# Antibody Fv variants against a DUF4258 domain-containing protein from Campylobacterales

Target sequence: MKYKLTGHAIDVMTSRGITIEWIERAVESPSFHTSISDFEEHFFKTIEEVSNWCLKVVVNPTSMKIVTAYFDRNMRKKGCKDEN

Starting Fv, numbered sequentially along each chain: VH: EVQLQESGPSLVKPSQTLSLTCSVTGDSDGAFPLSWIRKFPGNKLEYMGYIIAIGPSFYHPSLKSRISITRDTSKNQHYLQLSSVTTEDTATYYCANSMIAYWGEGTLVTVSA VL: DIVLTQSPATLSVTPGDSVSLSCRASQSISYGLHWYQQKSHESPRLLIKYDFTRYSGIPSRFSGSGSGTDFTLSINSVETEDFGMYFCQQIYIPSRTFGGGTKLEIK

Structure prediction before any mutation:
């Protein structure tokens, strides 16, 4: 994975039940992703092991760091895909 | 600060359902997994699964057909149910919070005819 | 699933000795290893999180090292309070598997 995890970010994601392999999966093979700005990009991945919940991973592509991750209930309802 | 305490029967007969409660006191609003772990005779630890406030539960695949982890947010209580128990389910059962940094005292459950 | 193999199963030492406990993973894990101590009649205590980060209040004689598949818990100058069981745990995938443990006992 080309993005780095900080100790704080790992603590936050672990408290949300998110494992490191799911984060790697989402950024390396996303279901879809969207660039918000030079400092924020969102990756979304359906995670089959947990009933196809949609994992959202937020990165800063300028610093190459994982910012946060969480399961997005609204995106799960949308099938973990971008809806304009 | 979070405090965890397991409670439930210490003796369960084979084929019955083992039911345990984890009572949480202190700041339980944190979005961290509440996990169940058991320690077998012979000092083997098994991670059983977790529940979180928002998101999916996870169960270890070897237990998935027999395990349920639920909660009652109004009581700050979490529940473990393990169905169709055998003597191989005899263990000390722990509940633990995020990062497995805070563990309850553990409760020994013996499965015996 | 990820298998964690701890070695040795038992380590007999004299207080003051420095020791290393091994945990080997069946596949590469990054930032995904915790170390615990469990003394008789106590609940496990988190020592090291995320491979090498000492948990709050853990004495500096405990340190974690390694990466990939090979991880080590080091105890510099073992004290009498350190005897007990030591477990590694992977948190890289959701099964969060524990190793079989190493017993640290007085020689």
């Amino acid at each position: 994975m080309k993005y780095k995890l900080t100790g704080h970010a790992i603590d936050v994601m672990t408290s949300r039940g998110i494992t490191i392999e799911w984060i790697e999966r989402a950024v390396e093979s996303p279901s879809f992703h969207t660039s918000i700005s030079d400092f924020e990009e969102h990756f979304f991945k359906t995670i089959e092991e947990v009933s196809n919940w949609c994992l959202k991973v937020v990165v800063n592509p300028t610093s190459m760091k994982i910012v946060t991750a969480y399961f997005d209930r609204n995106m799960r309802k949308k099938g973990c895909k971008d809806e304009n | 600060e979070v405090q965890l305490q397991e409670s439930g029967p210490s003796l369960v007969k084979p084929s019955q359902t083992l039911s345990l409660t984890c009572s949480v006191t202190g700041d339980s609003d944190g979005a961290f997994p509440l996990s169940w772990i058991r320690k077998f005779p012979g000092n083997k630890l098994e991670y059983m699964g977790y529940i979180i406030a928002i998101g999916p539960s996870f169960y270890h695949p070897s237990l998935k057909s027999r395990i349920s982890i639920t909660r009652d947010t109004s009581k700050n209580q979490h529940y473990l149910q393990l169905s169709s128990v055998t003597t191989e389910d005899t263990a000390t059962y722990y509940c633990a919070n995020s990062m497995i940094a805070y563990w309850g005292e553990g409760t020994l459950v013996t499965v015996s005819a | 699933d990820i298998v964690l193999t701890q070695s040795p199963a038992t380590l007999s030492v004299t207080p003051g000795d420095s020791v290393s406990l091994s945990c080997r993973a069946s596949q590469s894990i990054s930032y995904g290893l915790h170390w615990y101590q469990q003394k008789s009649h106590e609940s496990p205590r988190l020592l090291i999180k995320y491979d090498f980060t000492r948990y709050s209040g853990i004495p500096s004689r405990f340190s974690g090292s390694g990466s990939g598949t090979d991880f080590t818990l080091s105890i510099n100058s073992v004290e009498t309070e350190d005897f007990g069981m030591y477990f590694c745990q992977q948190i890289y995938i959701p099964s969060r598997t524990f190793g079989g443990g190493t017993k640290l006992e007085i020689k």

All structures and binding effects described here are inferred by computation, not observed in experiments.

## VL Pro94 to Lys

VL Pro94, in CDR-L3, rests against target Thr19 and Trp22. Suppose Lys stood here instead. Would the Fv become a poorer binder?

Prediction: Yes, a poorer one, so the starting design remains the incumbent, the best so far. Lys reaches target Glu49 without forming a salt bridge and gives up both original contacts. The compact proline ring probably suits the tryptophan better than a flexible, charged chain does.

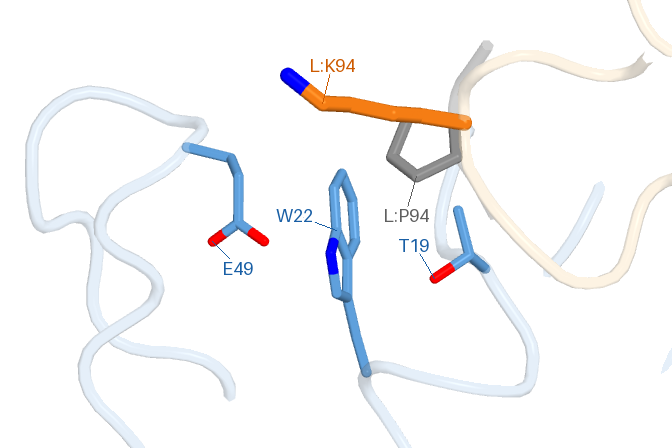
VL Pro94 to Lys with target Thr19, Trp22 and Glu49; in close-ups the old side chain is gray, the new one orange and target residues blue. Only one of the repeated predictions is pictured each time, with dashes for its possible hydrogen bonds; only those that persist from model to model count as bonds in the text.

## VH Ser57 to Val and VH Met99 to Leu

VH Ser57, in CDR-H2, grazes target Val50, while VH Met99, in CDR-H3, lies against target Asp11. Does a variant with Val57 and Leu99 enhance binding?

Prediction: No, binding is essentially unaltered, and neither substitution is kept. Val stays at the margin, near target Glu49 and Val50, and Leu trades Asp11 for Thr14. The pair seems to rearrange contacts with little net gain.

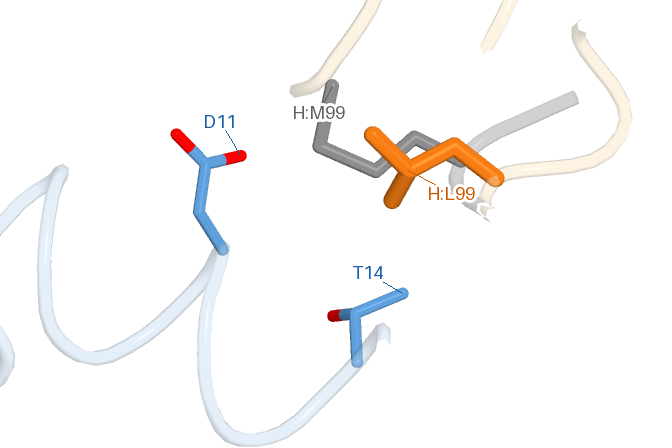
VH Met99 to Leu with target Asp11 and Thr14.

## VH Pro56 to Lys

VH Pro56, in CDR-H2, sits against target Val50, Trp53 and Phe71. Could you tell me whether Lys here improves affinity?

Prediction: No, affinity is steady, and the incumbent stands. Lys leaves that hydrophobic patch and only brushes target Glu49, while VL Ile91 gains contact with target Ile20. The proline's packing may matter less than it appears to.

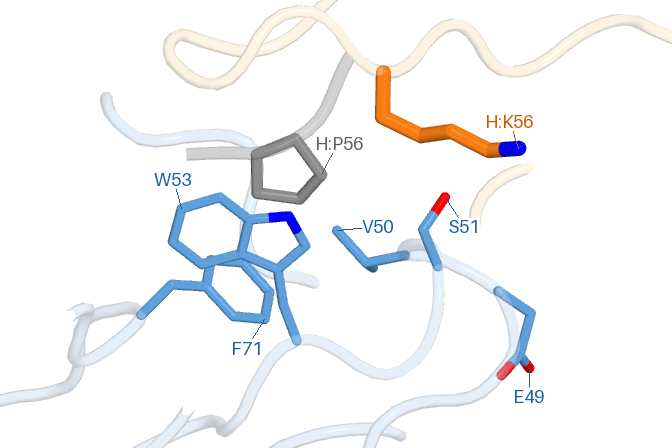
VH Pro56 to Lys with target Glu49, Val50, Trp53 and Phe71.

## VL Tyr92 to Val

VL Tyr92, in CDR-L3, lies along target Ile20, Glu21 and Glu24. It makes backbone-to-backbone hydrogen bonds with the first two and also hydrogen-bonds to Glu24. Suppose it were Val. Would binding suffer?

Prediction: Yes, severely, and Tyr stays. The variant cannot be placed on the target with confidence, so its contacts are unknown. A short, branched side chain presumably cannot replace the ring's broad surface or its polar tip.

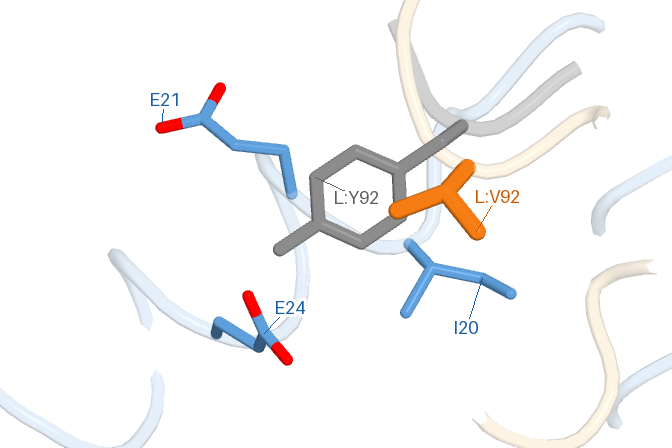
VL Tyr92 to Val with target Ile20, Glu21 and Glu24.

## VL Ser30 to Arg

VL Ser30, in CDR-L1, makes only glancing contact with target Ile20. Does the Arg variant enhance binding?

Prediction: Yes, it enhances binding and becomes the incumbent. Arg hydrogen-bonds to the backbone of target Met1. VL Tyr31 also gains a hydrogen bond to the backbone of target Leu5, and VL Ile91 meets target Ile20. The longer side chain may help secure the loop against the target's N-terminal segment.

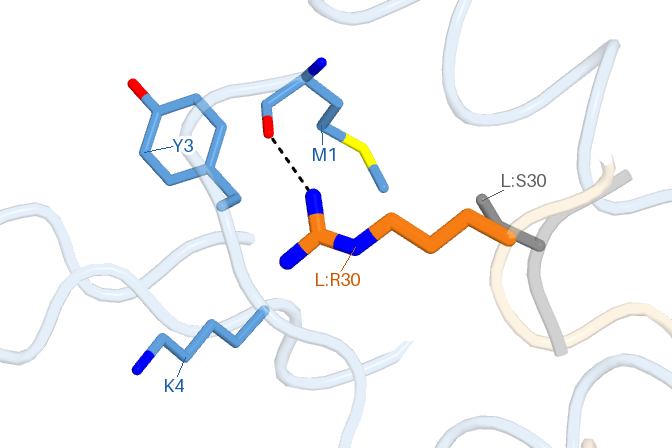
VL Ser30 to Arg with target Met1, Tyr3 and Lys4.

## VH Ile52 to Ser and VH Pro56 to Asn

In the incumbent's CDR-H2, Ile52 covers target Gly17 and Pro56 touches target Val50. Can you say whether Ser52 together with Asn56 improves affinity?

Prediction: No, affinity drops sharply, and both are discarded. Asn still touches Val50, but Ser only skims target Ser15, Arg16 and Gly17. VH Ala53 gains a backbone hydrogen bond to Ser15, while VL Tyr31 loses its bond to target Leu5. Since position 56 tolerates Lys, lost hydrophobic bulk at 52 is the likelier cause, though it is not tested alone.

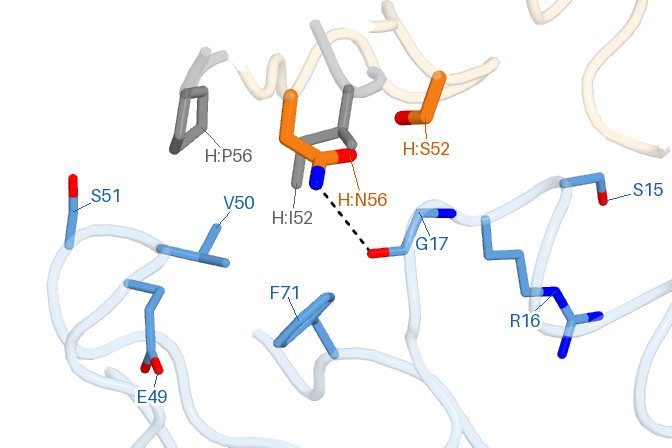
VH Ile52 to Ser and VH Pro56 to Asn with target Ser15, Arg16, Gly17 and Val50.

## VL Gly32 to His

VL Gly32, in CDR-L1, is just within reach of target Ile20. Suppose His were present. Would the Fv bind more poorly?

Prediction: Yes, far more poorly, so Gly remains. His presses against Ile20, but VL Ile91 loses its contact there and VL Tyr31 lets go of target Leu5. New hydrogen-bond and salt-bridge contacts elsewhere do not compensate. The ring probably crowds its neighbors out of position.

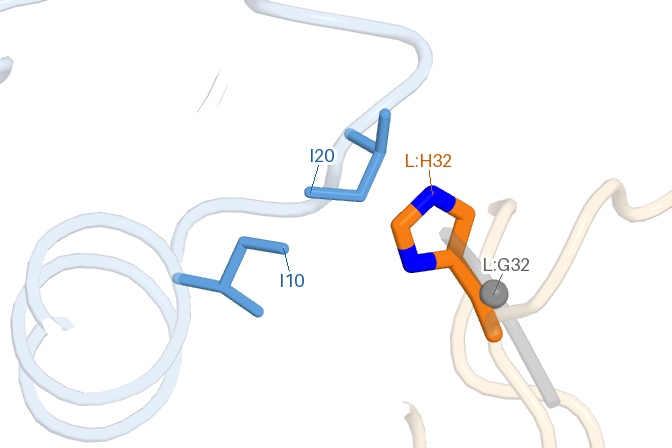
VL Gly32 to His with target Ile10 and Ile20.

## VH Ser98 to Lys

VH Ser98, in CDR-H3, lightly touches target Thr14 and Ser15. Does the Lys variant enhance binding?

Prediction: No, binding is about the same, and the incumbent is retained. Lys finds no lasting partner on the target, so its charge likely adds little.

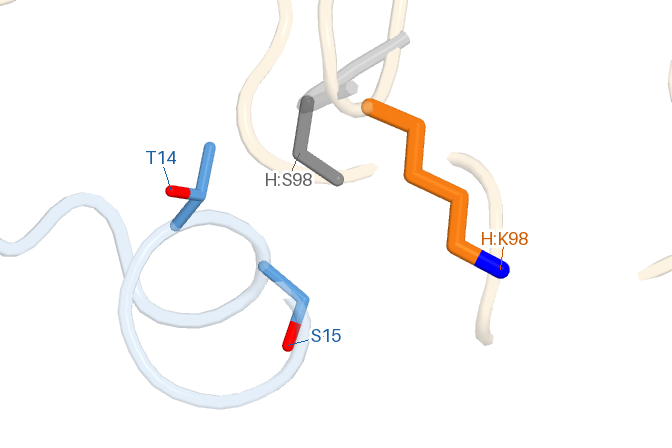
VH Ser98 to Lys with target Thr14 and Ser15.

## VH Tyr50 to Phe and VL Tyr92 to Arg

In the incumbent, VH Tyr50 of CDR-H2 grazes target Gly17, Thr19 and Trp22. VL Tyr92 lies along target Ile20, Glu21 and Glu24. Would you tell me whether VH Phe50 with VL Arg92 improves affinity?

Prediction: No, affinity drops, and neither is adopted. Phe only brushes Gly17. Arg keeps the backbone bond to Glu21 and forms a salt bridge with Glu24, but loses the ring's packing. Charge pairing may be an incomplete substitute for that surface, although the missing VH hydroxyl could also contribute.

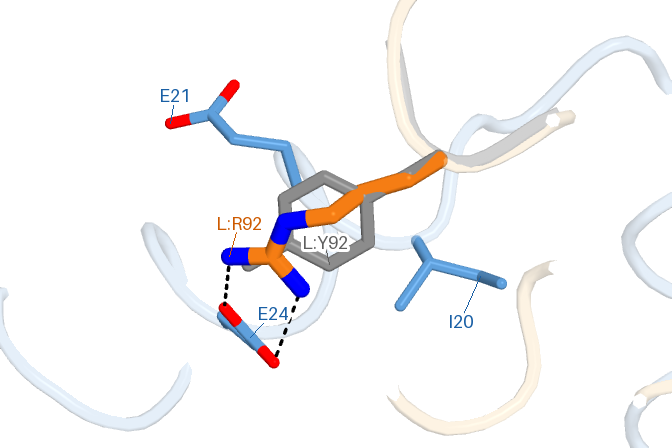
VL Tyr92 to Arg with target Ile20, Glu21 and Glu24.

## VL Tyr92 to Leu

Besides covering target Ile20, VL Tyr92 lies against and hydrogen-bonds to target Glu21 and Glu24. Suppose Leu took its place. Would this make a poorer binder?

Prediction: Yes, a much poorer one, and the incumbent stands. Leu keeps the Ile20 contact and the backbone bond to Glu21 but no longer engages Glu24, and VL Ile91 slips off Ile20. Hydrophobicity alone seems insufficient on this partly acidic helix.

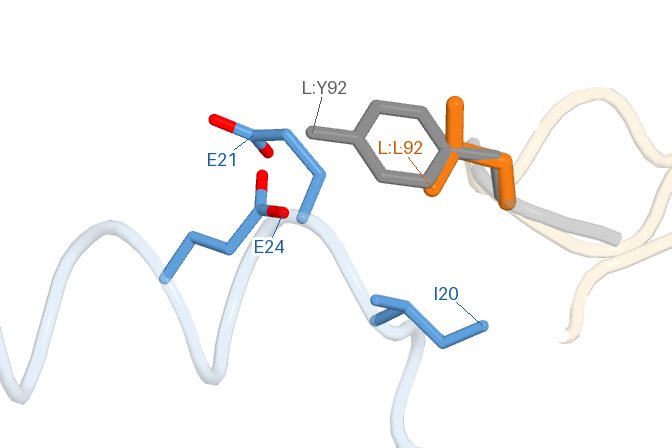
VL Tyr92 to Leu with target Ile20, Glu21 and Glu24.

## VL Tyr92 to Ala

VL Tyr92 holds target Glu21 through its backbone and spans Ile20 to Glu24 with its side chain. Does trimming it to Ala enhance binding?

Prediction: No, it greatly reduces binding, so Tyr is kept. Only the backbone bond survives at this position. VL Ile91 also loses Ile20, and VL Tyr31 loses its bond to target Leu5. The tyrosine side chain appears to supply much of this position's value and may steady its neighbors.

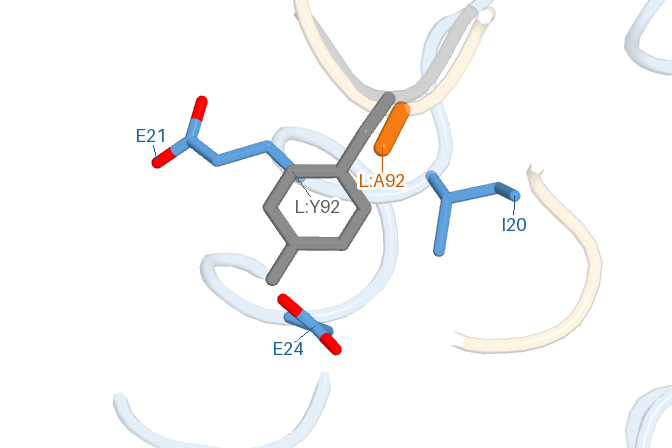
VL Tyr92 to Ala with target Ile20, Glu21 and Glu24.

## VH Ser98 to Arg and VL Tyr50 to Leu

VH Ser98 skims target Thr14 and Ser15. VL Tyr50, in CDR-L2, rests on target Ile10 and Asp11 and hydrogen-bonds to the latter. May I ask whether VH Arg98 with VL Leu50 improves affinity?

Prediction: No, affinity falls, and the pair is set aside. Arg makes no stable target contact, while Leu retains Ile10 but loses Asp11. Because the similar Lys98 is neutral, removal of the tyrosine is the more plausible cause.

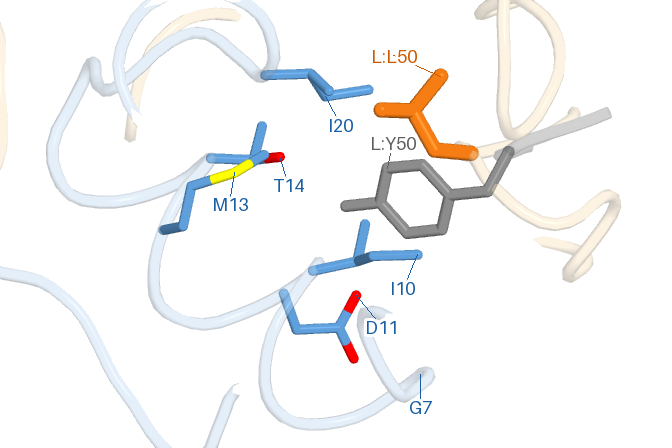
VL Tyr50 to Leu with target Ile10, Asp11 and Thr14.

## VH Phe32 to Asp and VH Ile52 to Leu

VH Phe32, in CDR-H1, just reaches target Ser15, and VH Ile52 covers target Gly17. Suppose Asp32 and Leu52 were present. Would the Fv become a poorer binder?

Prediction: No, a better one, and both join VL Arg30 in the new incumbent. Asp has no persistent target contact, while Leu bridges Gly17 and target Val50. VH Pro33 shifts from Gly17 to target Arg16, and VH Met99 gains target Thr14 and Ser15. Leucine's shape may fit better, or Asp may let nearby loops settle; the two effects cannot be separated.

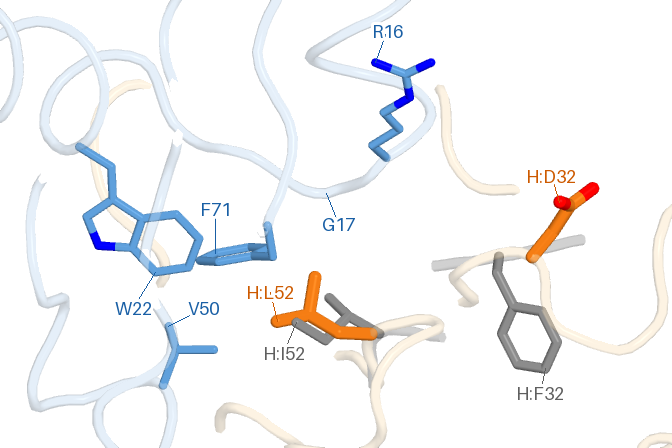
VH Phe32 to Asp and VH Ile52 to Leu with target Arg16, Gly17 and Val50.

## VL Tyr50 to Lys

VL Tyr50 now lies across target Ile10, Asp11 and Thr14, hydrogen-bonding to the last two. Does the Lys variant enhance binding?

Prediction: No, it reduces binding by a wide margin, and Tyr stays. Lys keeps Ile10, forms a salt bridge with Asp11 and hydrogen-bonds to the backbone of target Gly7. However, it abandons Thr14, and VH Leu52 loses target Gly17 and Val50. The ring and hydroxyl probably seat the Fv on this helix better than a charge can, particularly as VL Lys49 already pairs with Asp11 in the starting design.

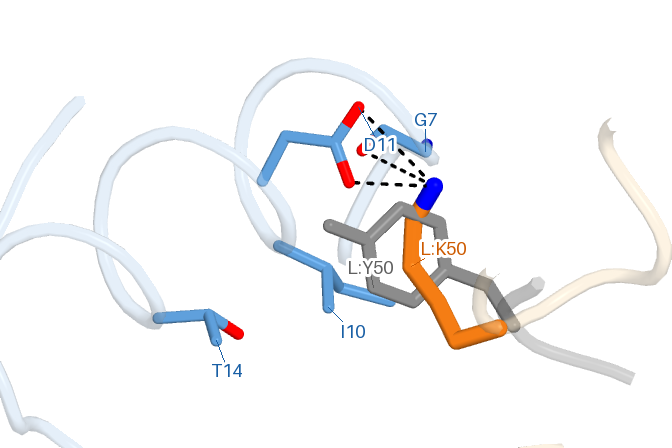
VL Tyr50 to Lys with target Gly7, Ile10, Asp11 and Thr14.

## VH Phe58 to Leu

VH Phe58, in CDR-H2, nestles against target Trp22, Glu49 and Val50. I'd be obliged to know whether Leu here improves affinity.

Prediction: Yes, affinity improves, and this variant becomes the incumbent. Leu touches the same residues, so the contacts do not explain the gain. A smaller, more flexible hydrophobic side chain may simply fit more comfortably.

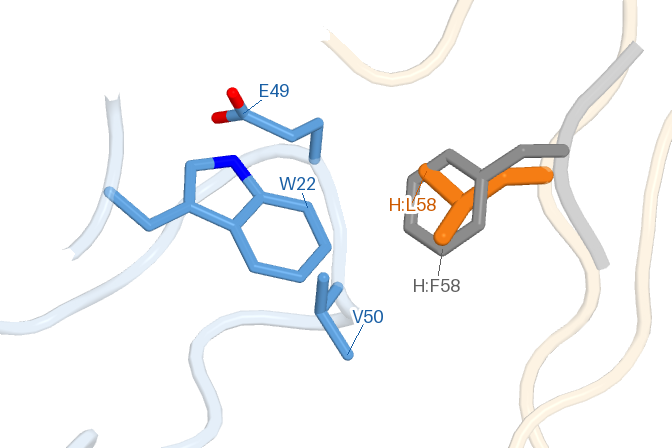
VH Phe58 to Leu with target Trp22, Glu49 and Val50.

## VH Leu52 to Phe and VL Ile91 to Pro

VH Leu52 bridges target Gly17 and Val50, and VL Ile91, in CDR-L3, leans on target Ile20. Suppose they were Phe and Pro, respectively. Would binding weaken?

Prediction: Yes, greatly, and neither is carried forward. Phe adds target Arg16, Trp22 and Phe71, but VH Ile54 loses target Trp53 and Phe71. Pro merely grazes target Thr19 and Ile20. The larger ring may displace its neighbor, proline may distort the loop that carries VL Tyr92, or both.

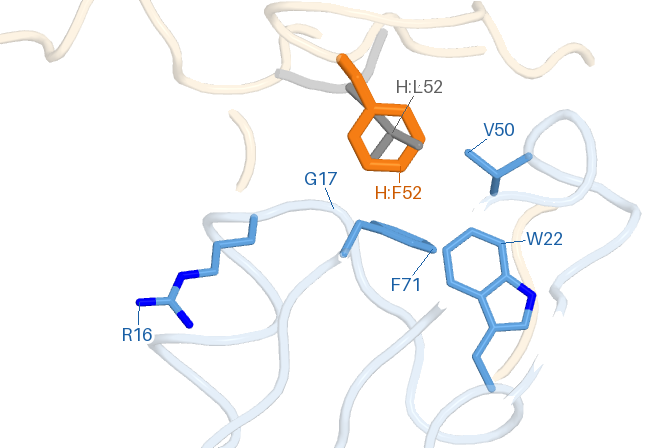
VH Leu52 to Phe with target Arg16, Gly17, Trp22, Val50 and Phe71.

## VH Pro56 to Val

VH Pro56 rests against target Val50. Does the Val variant enhance binding?

Prediction: No, binding is practically unchanged, and Pro remains. Val keeps the same contact, though VH Met99 loses target Asp11. As with Lys, the result suggests a tolerant position.

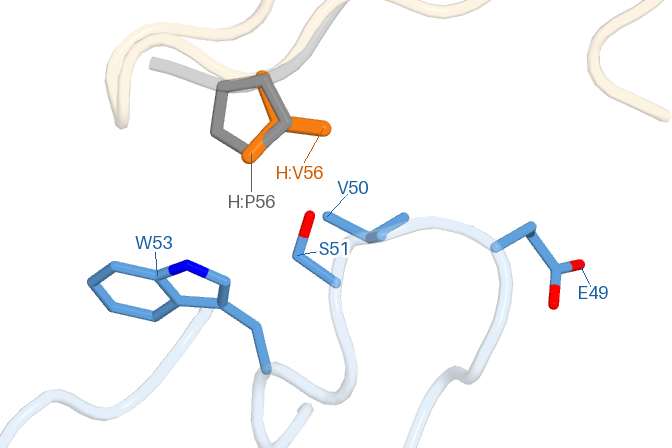
VH Pro56 to Val with target Glu49, Val50 and Trp53.

## The resulting design

The best design overall carries VL Ser30 to Arg, VH Phe32 to Asp, VH Ile52 to Leu and VH Phe58 to Leu. It is predicted to bind far better than the starting Fv, with a confidently modelled interface.

Its sequence: VH: EVQLQESGPSLVKPSQTLSLTCSVTGDSDGADPLSWIRKFPGNKLEYMGYILAIGPSLYHPSLKSRISITRDTSKNQHYLQLSSVTTEDTATYYCANSMIAYWGEGTLVTVSA VL: DIVLTQSPATLSVTPGDSVSLSCRASQSIRYGLHWYQQKSHESPRLLIKYDFTRYSGIPSRFSGSGSGTDFTLSINSVETEDFGMYFCQQIYIPSRTFGGGTKLEIK

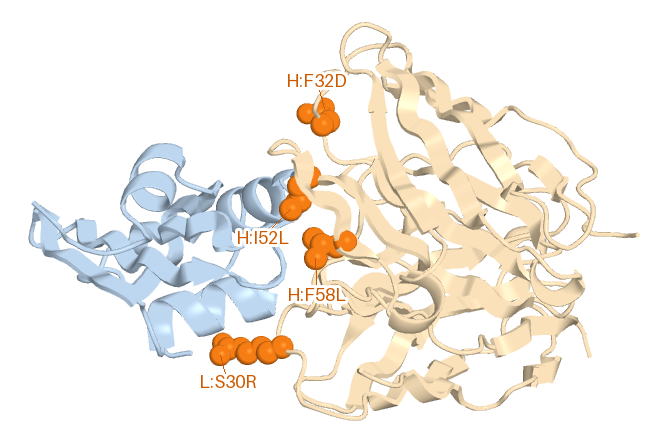
The whole final complex, with the target pale blue, the binder pale orange and side chains that differ from the start as orange spheres.

## What the predictions favor against this target

The predictions favor tyrosines on the target's helical surfaces, where packing and hydrogen bonding are both available. VL Tyr92 serves target Ile20, Glu21 and Glu24, and VL Tyr50 serves target Ile10, Asp11 and Thr14. Every variant replacing either is predicted to bind worse, even with a new salt bridge.

Around these, the models favor compact VL Pro94 against target Thr19 and Trp22, and room left by VL Gly32 near the contact between VL Ile91 and target Ile20. Arg is preferred to Ser at VL 30, although its bond to target Met1 is not a firm feature of the final model.

In VH, medium-sized aliphatic side chains are favored around target Gly17, Trp22 and Val50: Leu58, and Leu52 as tested alongside Asp32. VH Ile54 covers target Trp53 and Phe71 but is never varied. VH 56 and 98 tolerate the single substitutions tried, without predicted gain.

The predictions argue against trading either key tyrosine for an aliphatic or charged residue, adding bulk at VL 32 or placing Lys at VL 94. Ser or Phe at VH 52 and Pro at VL 91 are also suspect, though each is tested only in combination.